# Reading a nanobody interface on a macroglobulin domain

The nanobody covers a patch of β-strands and neighbouring loops, where nonpolar side chains lie among charged ones. Its target is a macroglobulin domain-containing protein from unclassified Acidobacteriota, possibly a single domain of the full protein.

Target sequence: MTRRPIAWLAIPALLLTAGAAPGGARDVVEIVLYRQYFPAPATVRFMVAVQPNADNRMLRIEADSTDMFRSSEVSLSGAGEKRLHSFTYTGLPAGSYTLRAQVYSTRDLRGTATSTLTVTGTGVR

Starting nanobody: QVQLVESGGGLVQPGRSLRLSCAASGYTLSLGSTAWYRQAPGKQRELVASIFRKGLLLYADSVKGRFTISRDNGKNTVYLQMNSLKPEDTAVYYCNVILNDYWGQGTQVTVSS

The predicted pose of the binder on its target:
Amino acid sequence: MTRRPIAWLAIPALLLTAGAAPGGARDVVEIVLYRQYFPAPATVRFMVAVQPNADNRMLRIEADSTDMFRSSEVSLSGAGEKRLHSFTYTGLPAGSYTLRAQVYSTRDLRGTATSTLTVTGTGVR
Amino acid sequence: QVQLVESGGGLVQPGRSLRLSCAASGYTLSLGSTAWYRQAPGKQRELVASIFRKGLLLYADSVKGRFTISRDNGKNTVYLQMNSLKPEDTAVYYCNVILNDYWGQGTQVTVSS
């Protein structure tokens, strides 16, 4: 009985998927929110999870609404980088926001994640 | 009231396996993102593995290929399958809902001959 090298079967599925999912959010980046509704003026804490990859160079975060736009950029150090990145945006006025997280290599967008949130409040009390 | 209960820890020899469970009540784990952390004596708590709401899986470099995180939505439980255990995996393992202050009380894993 020849032993089939266990090494053929030892490749974890995660290693195969980690290098194969360009453009999609599932294997590159994900936004973590604990709620979708915040009272104005809002303090929004969130995290962005990034699958480490040697090609990662930058994480761009945007909070985008009709009346408000904020962005942040974080340098990524490749395969050894931290996985969870914390962000806090304060003083957000009422509105509907798209949070967007984008991971770039030197030349290319590697993946995008989006989430929506609503800051409630009309100033009428 | 949210509760997270870890189980499945124990004393095992190097090279053996354990499966940890994190069962939730008062919170639906599939609506959030869940992480396993560990803390060895005298060390800072470190992230081990995470399963995110939309399917992203993350692992610490020290456990890649040996540990697998998974979620059973029907049981409202997140698992950590730990294979090929090493003495340096000895720690208290904690379950956490990411961005929330929901933590379990921890389960001890000890790997020694």

All structures and binding effects here are computed, and only experiments could confirm them. Numbering is sequential along each chain rather than following an antibody scheme. Substitutions are always in the binder, and each mutant is built on and compared with the reference, the best design so far.

## Mutant 1

What follows from F52R, R53K and G55H in CDR2?

Prediction: They greatly impair binding, leaving no reliable pose. In the reference, F52 packs against target E30, V32, A49 and L84, while R53 makes a backbone hydrogen bond to target E30 and G55 grazes the surface. Arginine may suit the largely nonpolar site at 52 poorly.

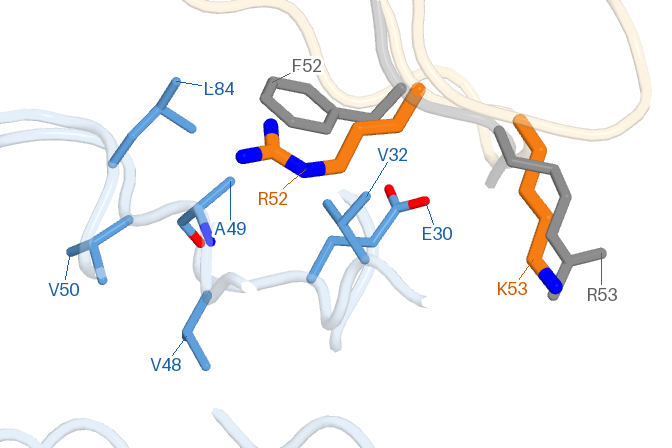
F52R and R53K overlaid on the reference pose near target E30, V32 and A49, with old side chains gray, new ones orange and target residues blue. Each close-up shows one of several predicted models, with close polar atoms joined by dashes; the text counts only contacts that most of the models share.

## Mutant 2

How does pairing L56E in CDR2 with L99I in CDR3 affect binding?

Prediction: Binding is severely impaired, and the pose becomes uncertain. L56 lies against target R26, D27, V29, E30 and A49, where glutamate could be repelled by the acids. L99 covers target V32, L33 and R45 through M47, a fit that isoleucine's earlier branching might disturb.

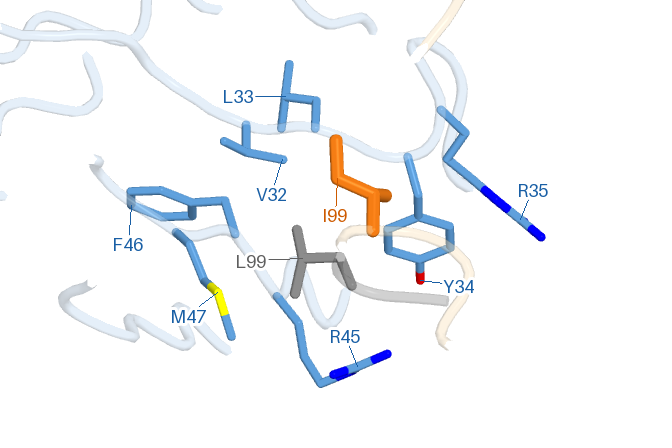
L99I overlaid on the reference pose beside target V32, R45 and M47.

## Mutant 3

What do F52M and Y59F in CDR2 do?

Prediction: They improve binding, and this mutant becomes the reference. M52 keeps the packing on target E30 and A49 but gives up V32 and L84. F59 retains the backbone hydrogen bond to target R83, which needs no hydroxyl. These contacts do not explain the gain.

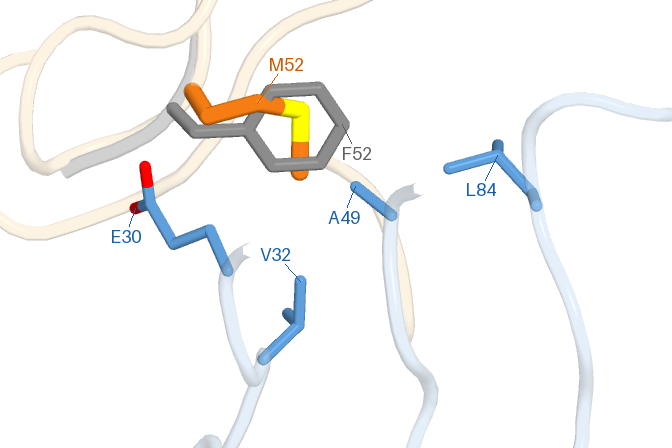
F52M among target E30, V32, A49 and L84.

## Mutant 4

What happens with K54Y in CDR2 and I98L in CDR3?

Prediction: The pair strongly impairs binding and yields no dependable pose. K54 makes backbone hydrogen bonds to target R26 and E30 and packs on E30, while I98 only brushes target V32, M47 and L84. The old contacts offer no clear cause.

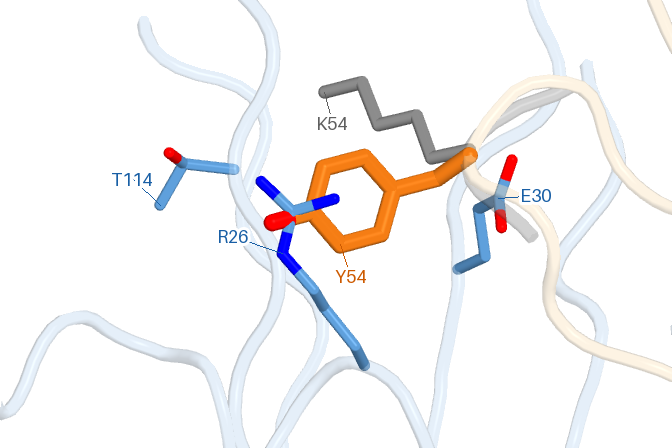
K54Y overlaid on the reference pose near target R26, E30 and T114.

## Mutant 5

What if K54Y and I98L are joined by V97I in CDR3?

Prediction: Binding is again greatly impaired, with the placement unresolved. V97 has no consistent contact with the target, and enlarging it does not rescue the other substitutions.

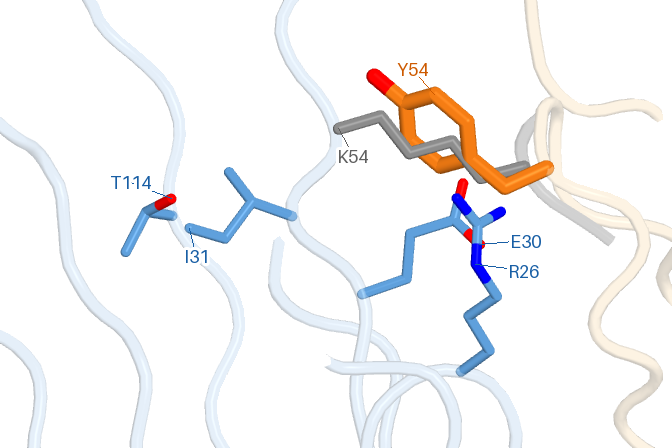
K54Y overlaid on the reference pose near target R26, E30 and I31.

## Mutant 6

How does the binder respond to G55L, L58I and I98E?

Prediction: The combination sharply impairs binding, and no credible pose emerges. L58 rests on target A49, Q51 and R83, so its shape may matter. G55 makes only glancing contact, and glutamate at 98 would bring charge near nonpolar target V32, M47 and L84.

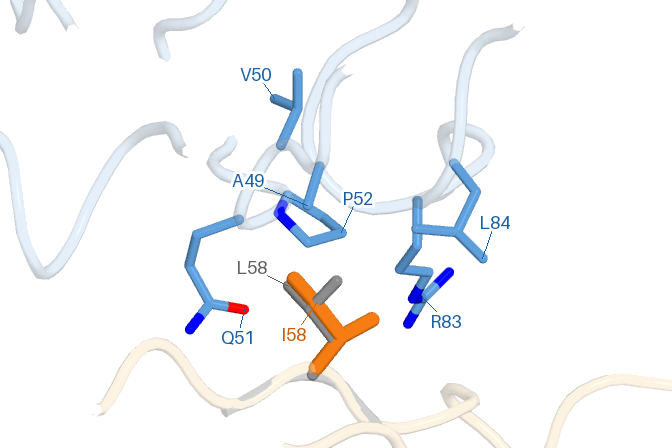
L58I overlaid on the reference pose beside target A49, Q51 and R83.

## Mutant 7

What is the effect of M52E, F59I and L99F?

Prediction: Binding is heavily impaired, and the complex cannot be placed reliably. Glutamate at 52 would face target E30, inviting repulsion. Phenylalanine might crowd the site L99 fills at target V32, Y34, F46 and M47. F59's backbone bond could in principle survive substitution.

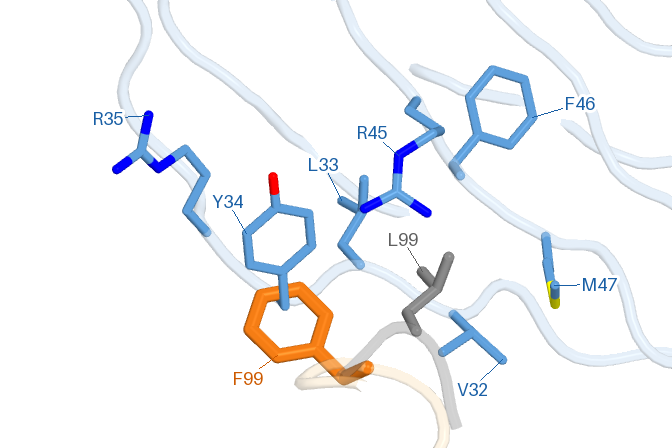
L99F overlaid on the reference pose beside target V32, Y34 and M47.

## Mutant 8

Where do M52Y, L56Q and N100Q lead?

Prediction: They impair binding substantially, leaving the pose in doubt. M52 and L56 both pack on target E30 and A49, and polar groups may serve that surface less well. N100, in CDR3, only skims target Y34.

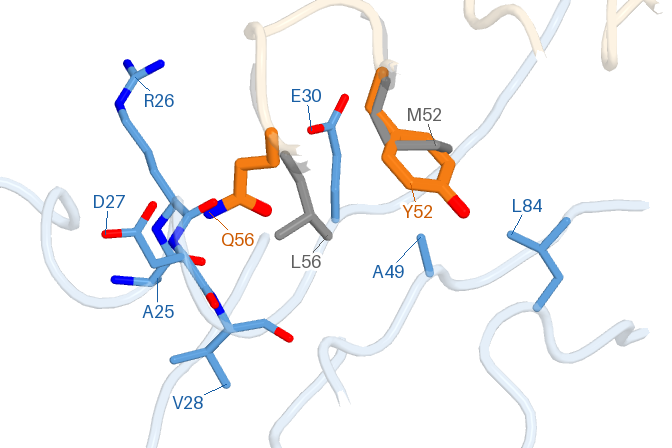
L56Q and M52Y overlaid on the reference pose near target D27, E30 and A49.

## Mutant 9

What comes of F59D with L99H?

Prediction: Together they greatly impair binding, with no settled pose. Aspartate might seem a good partner for target R83, but F59's bond to it is through the backbone. Histidine probably matches L99's largely hydrophobic site poorly.

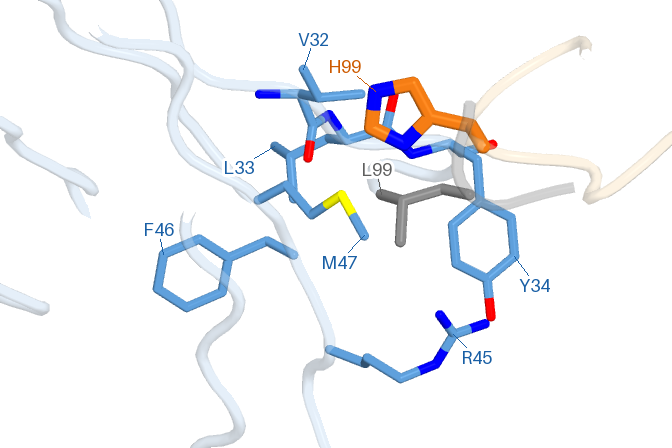
L99H overlaid on the reference pose beside target V32, F46 and M47.

## Mutant 10

How do K54P, L56D and L58Y in CDR2 fare?

Prediction: Binding is drastically impaired, and the docking is uncertain. Proline lacks an amide hydrogen and could disrupt the backbone bonding around K54. Aspartate at 56 would approach target D27 and E30, while tyrosine may be too bulky for L58's place against target Q51 and R83.

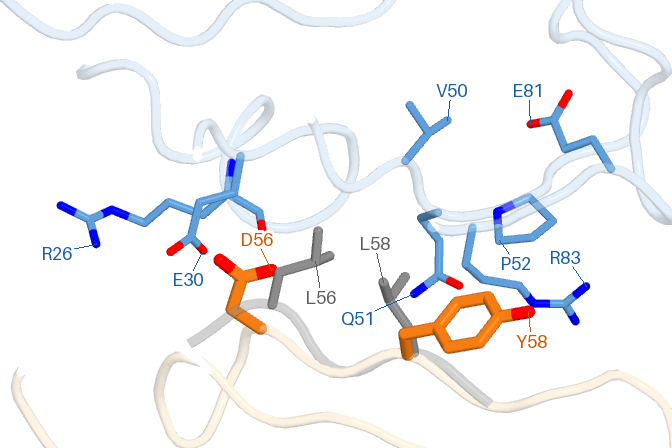
L56D and L58Y overlaid on the reference pose near target E30, Q51 and R83.

## Mutant 11

What results from M52N and I98Y?

Prediction: This pair also impairs binding severely and gives no trustworthy pose. Asparagine is shorter and more polar than methionine, and may lose the packing on target E30 and A49. Tyrosine might not fit where I98 skirts target M47 and L84.

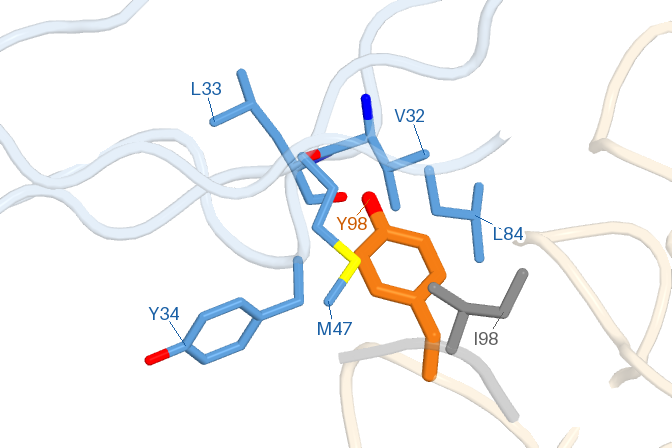
I98Y overlaid on the reference pose beside target V32, M47 and L84.

## Mutant 12

What if K54Y and I98L are joined by N100L?

Prediction: The trio improves binding and becomes the reference. Y54 keeps its packing and backbone bond with target E30 but loses the bond to R26. L98 now packs on target M47 and L84 and makes a backbone hydrogen bond to target Y34, whose contact with position 100 firms into packing.

Only N100L separates this from mutant 4, so it is decisive in this background, perhaps by anchoring CDR3 against the aromatic ring.

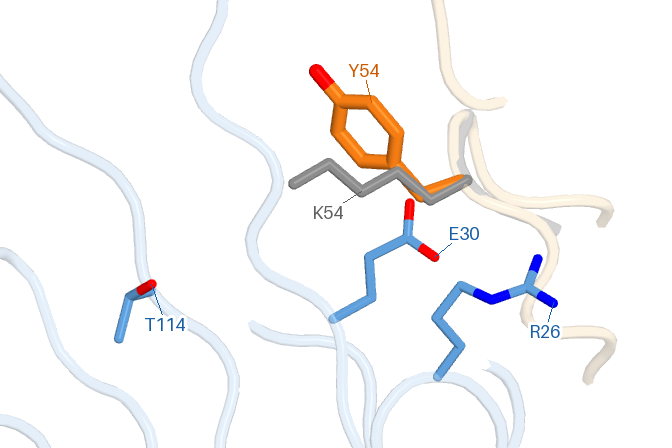
K54Y near target R26, E30 and T114.

## Mutant 13

What do T34I in CDR1 and G55F in CDR2 bring?

Prediction: Binding improves, so both are carried forward. Whereas G55 grazes target E30, F55 forms a backbone hydrogen bond to it and packs on target R26, plausibly because a flat ring suits arginine. L56 gains packing on target V28, and L99 a backbone bond to target R45. Binder position 34 has no lasting contact either way, though an indirect contribution is possible.

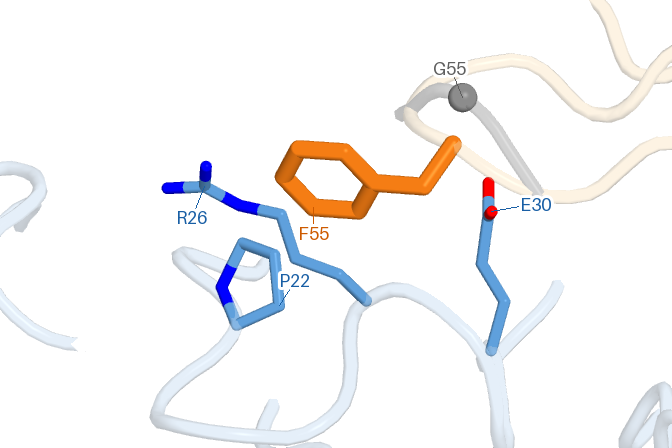
G55F near target P22, R26 and E30.

## Mutant 14

How do S33L in CDR1 and L58H in CDR2 change binding?

Prediction: They impair it greatly, and no convincing pose remains. S33 sits against target V32 with a backbone bond to target Y34, perhaps leaving little room for leucine. Histidine may not reproduce L58's packing on target Q51 and R83.

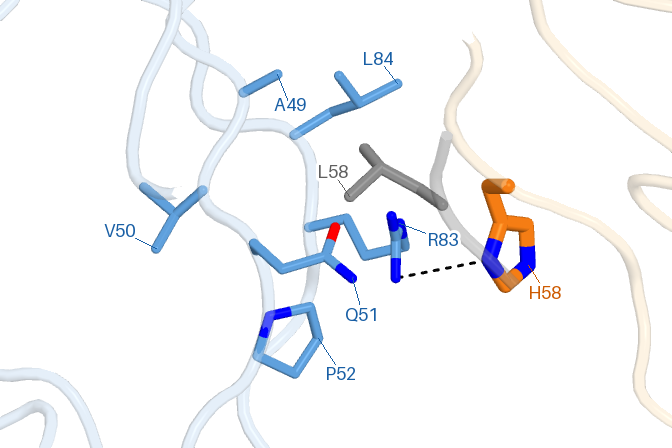
L58H beside target A49, Q51 and R83.

## Mutant 15

What happens with S33G and M52G?

Prediction: Binding is strongly impaired, and the binder shifts. The glycines barely reach target V32 and E30, and position 33 loses its bond to target Y34. Y54 gains packing on target R26, and F55 on target E30 and A49. However, framework L47 leaves target R83 and L84, and L56 leaves target D27. The removed side chains probably help seat the binder.

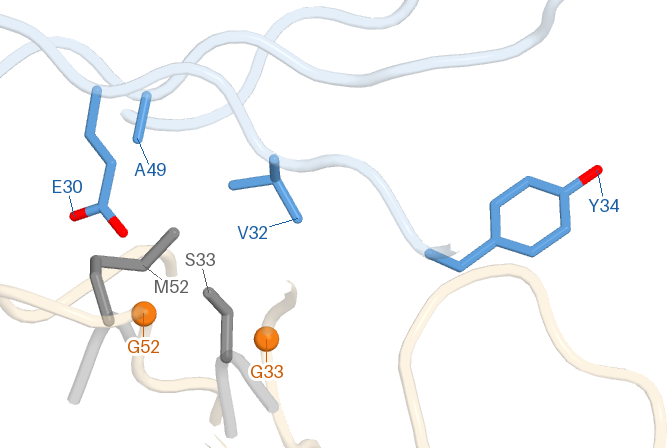
S33G and M52G near target E30, V32, Y34 and A49.

## Mutant 16

What is the outcome of F55L with L99D?

Prediction: These substitutions severely impair binding and leave the pose undetermined. Leucine removes the ring lying on target R26. Aspartate at 99 would put charge against target V32, F46 and M47, a likely cost despite nearby R45.

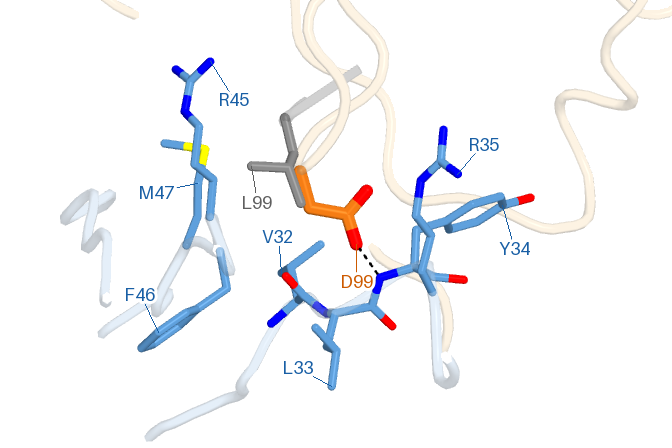
L99D beside target V32, R45, F46 and M47.

## What this target wants

The best design overall is mutant 13, carrying T34I, F52M, K54Y, G55F, Y59F, I98L and N100L. It is predicted to bind far better than the starting nanobody, with a confidently modelled interface.

Final nanobody: QVQLVESGGGLVQPGRSLRLSCAASGYTLSLGSIAWYRQAPGKQRELVASIMRYFLLLFADSVKGRFTISRDNGKNTVYLQMNSLKPEDTAVYYCNVLLLDYWGQGTQVTVSS

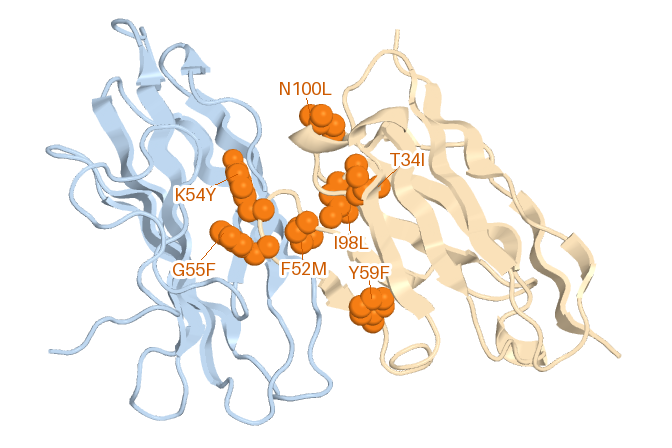
The final complex, with the target pale blue, the binder pale orange and side chains that differ from the start as orange spheres.

In CDR2, the predictions favor preserving the backbone hydrogen bonds from binder positions 53–56 to target E30, from 57 to target Q51 and from 59 to target R83. The favored side chains are methionine at 52, aromatics at 54, 55 and 59, and leucines at 56 and 58. Framework L47 packs on target R83 and L84, and binder D61 forms a salt bridge with R83, although binder K64 places a like charge nearby.

In CDR3, they favor leucines at 98, 99 and 100, covering the target around V32, Y34, M47 and L84, with a small serine at binder position 33 alongside.

The predictions argue against charged or polar replacements at 52, 56 and 99, reshaping L58 or L99, and stripping 33 and 52 to glycine together. Since every mutant combines substitutions, most of these preferences remain inferences, and a substitution that fares badly in one combination can belong to a better design in another.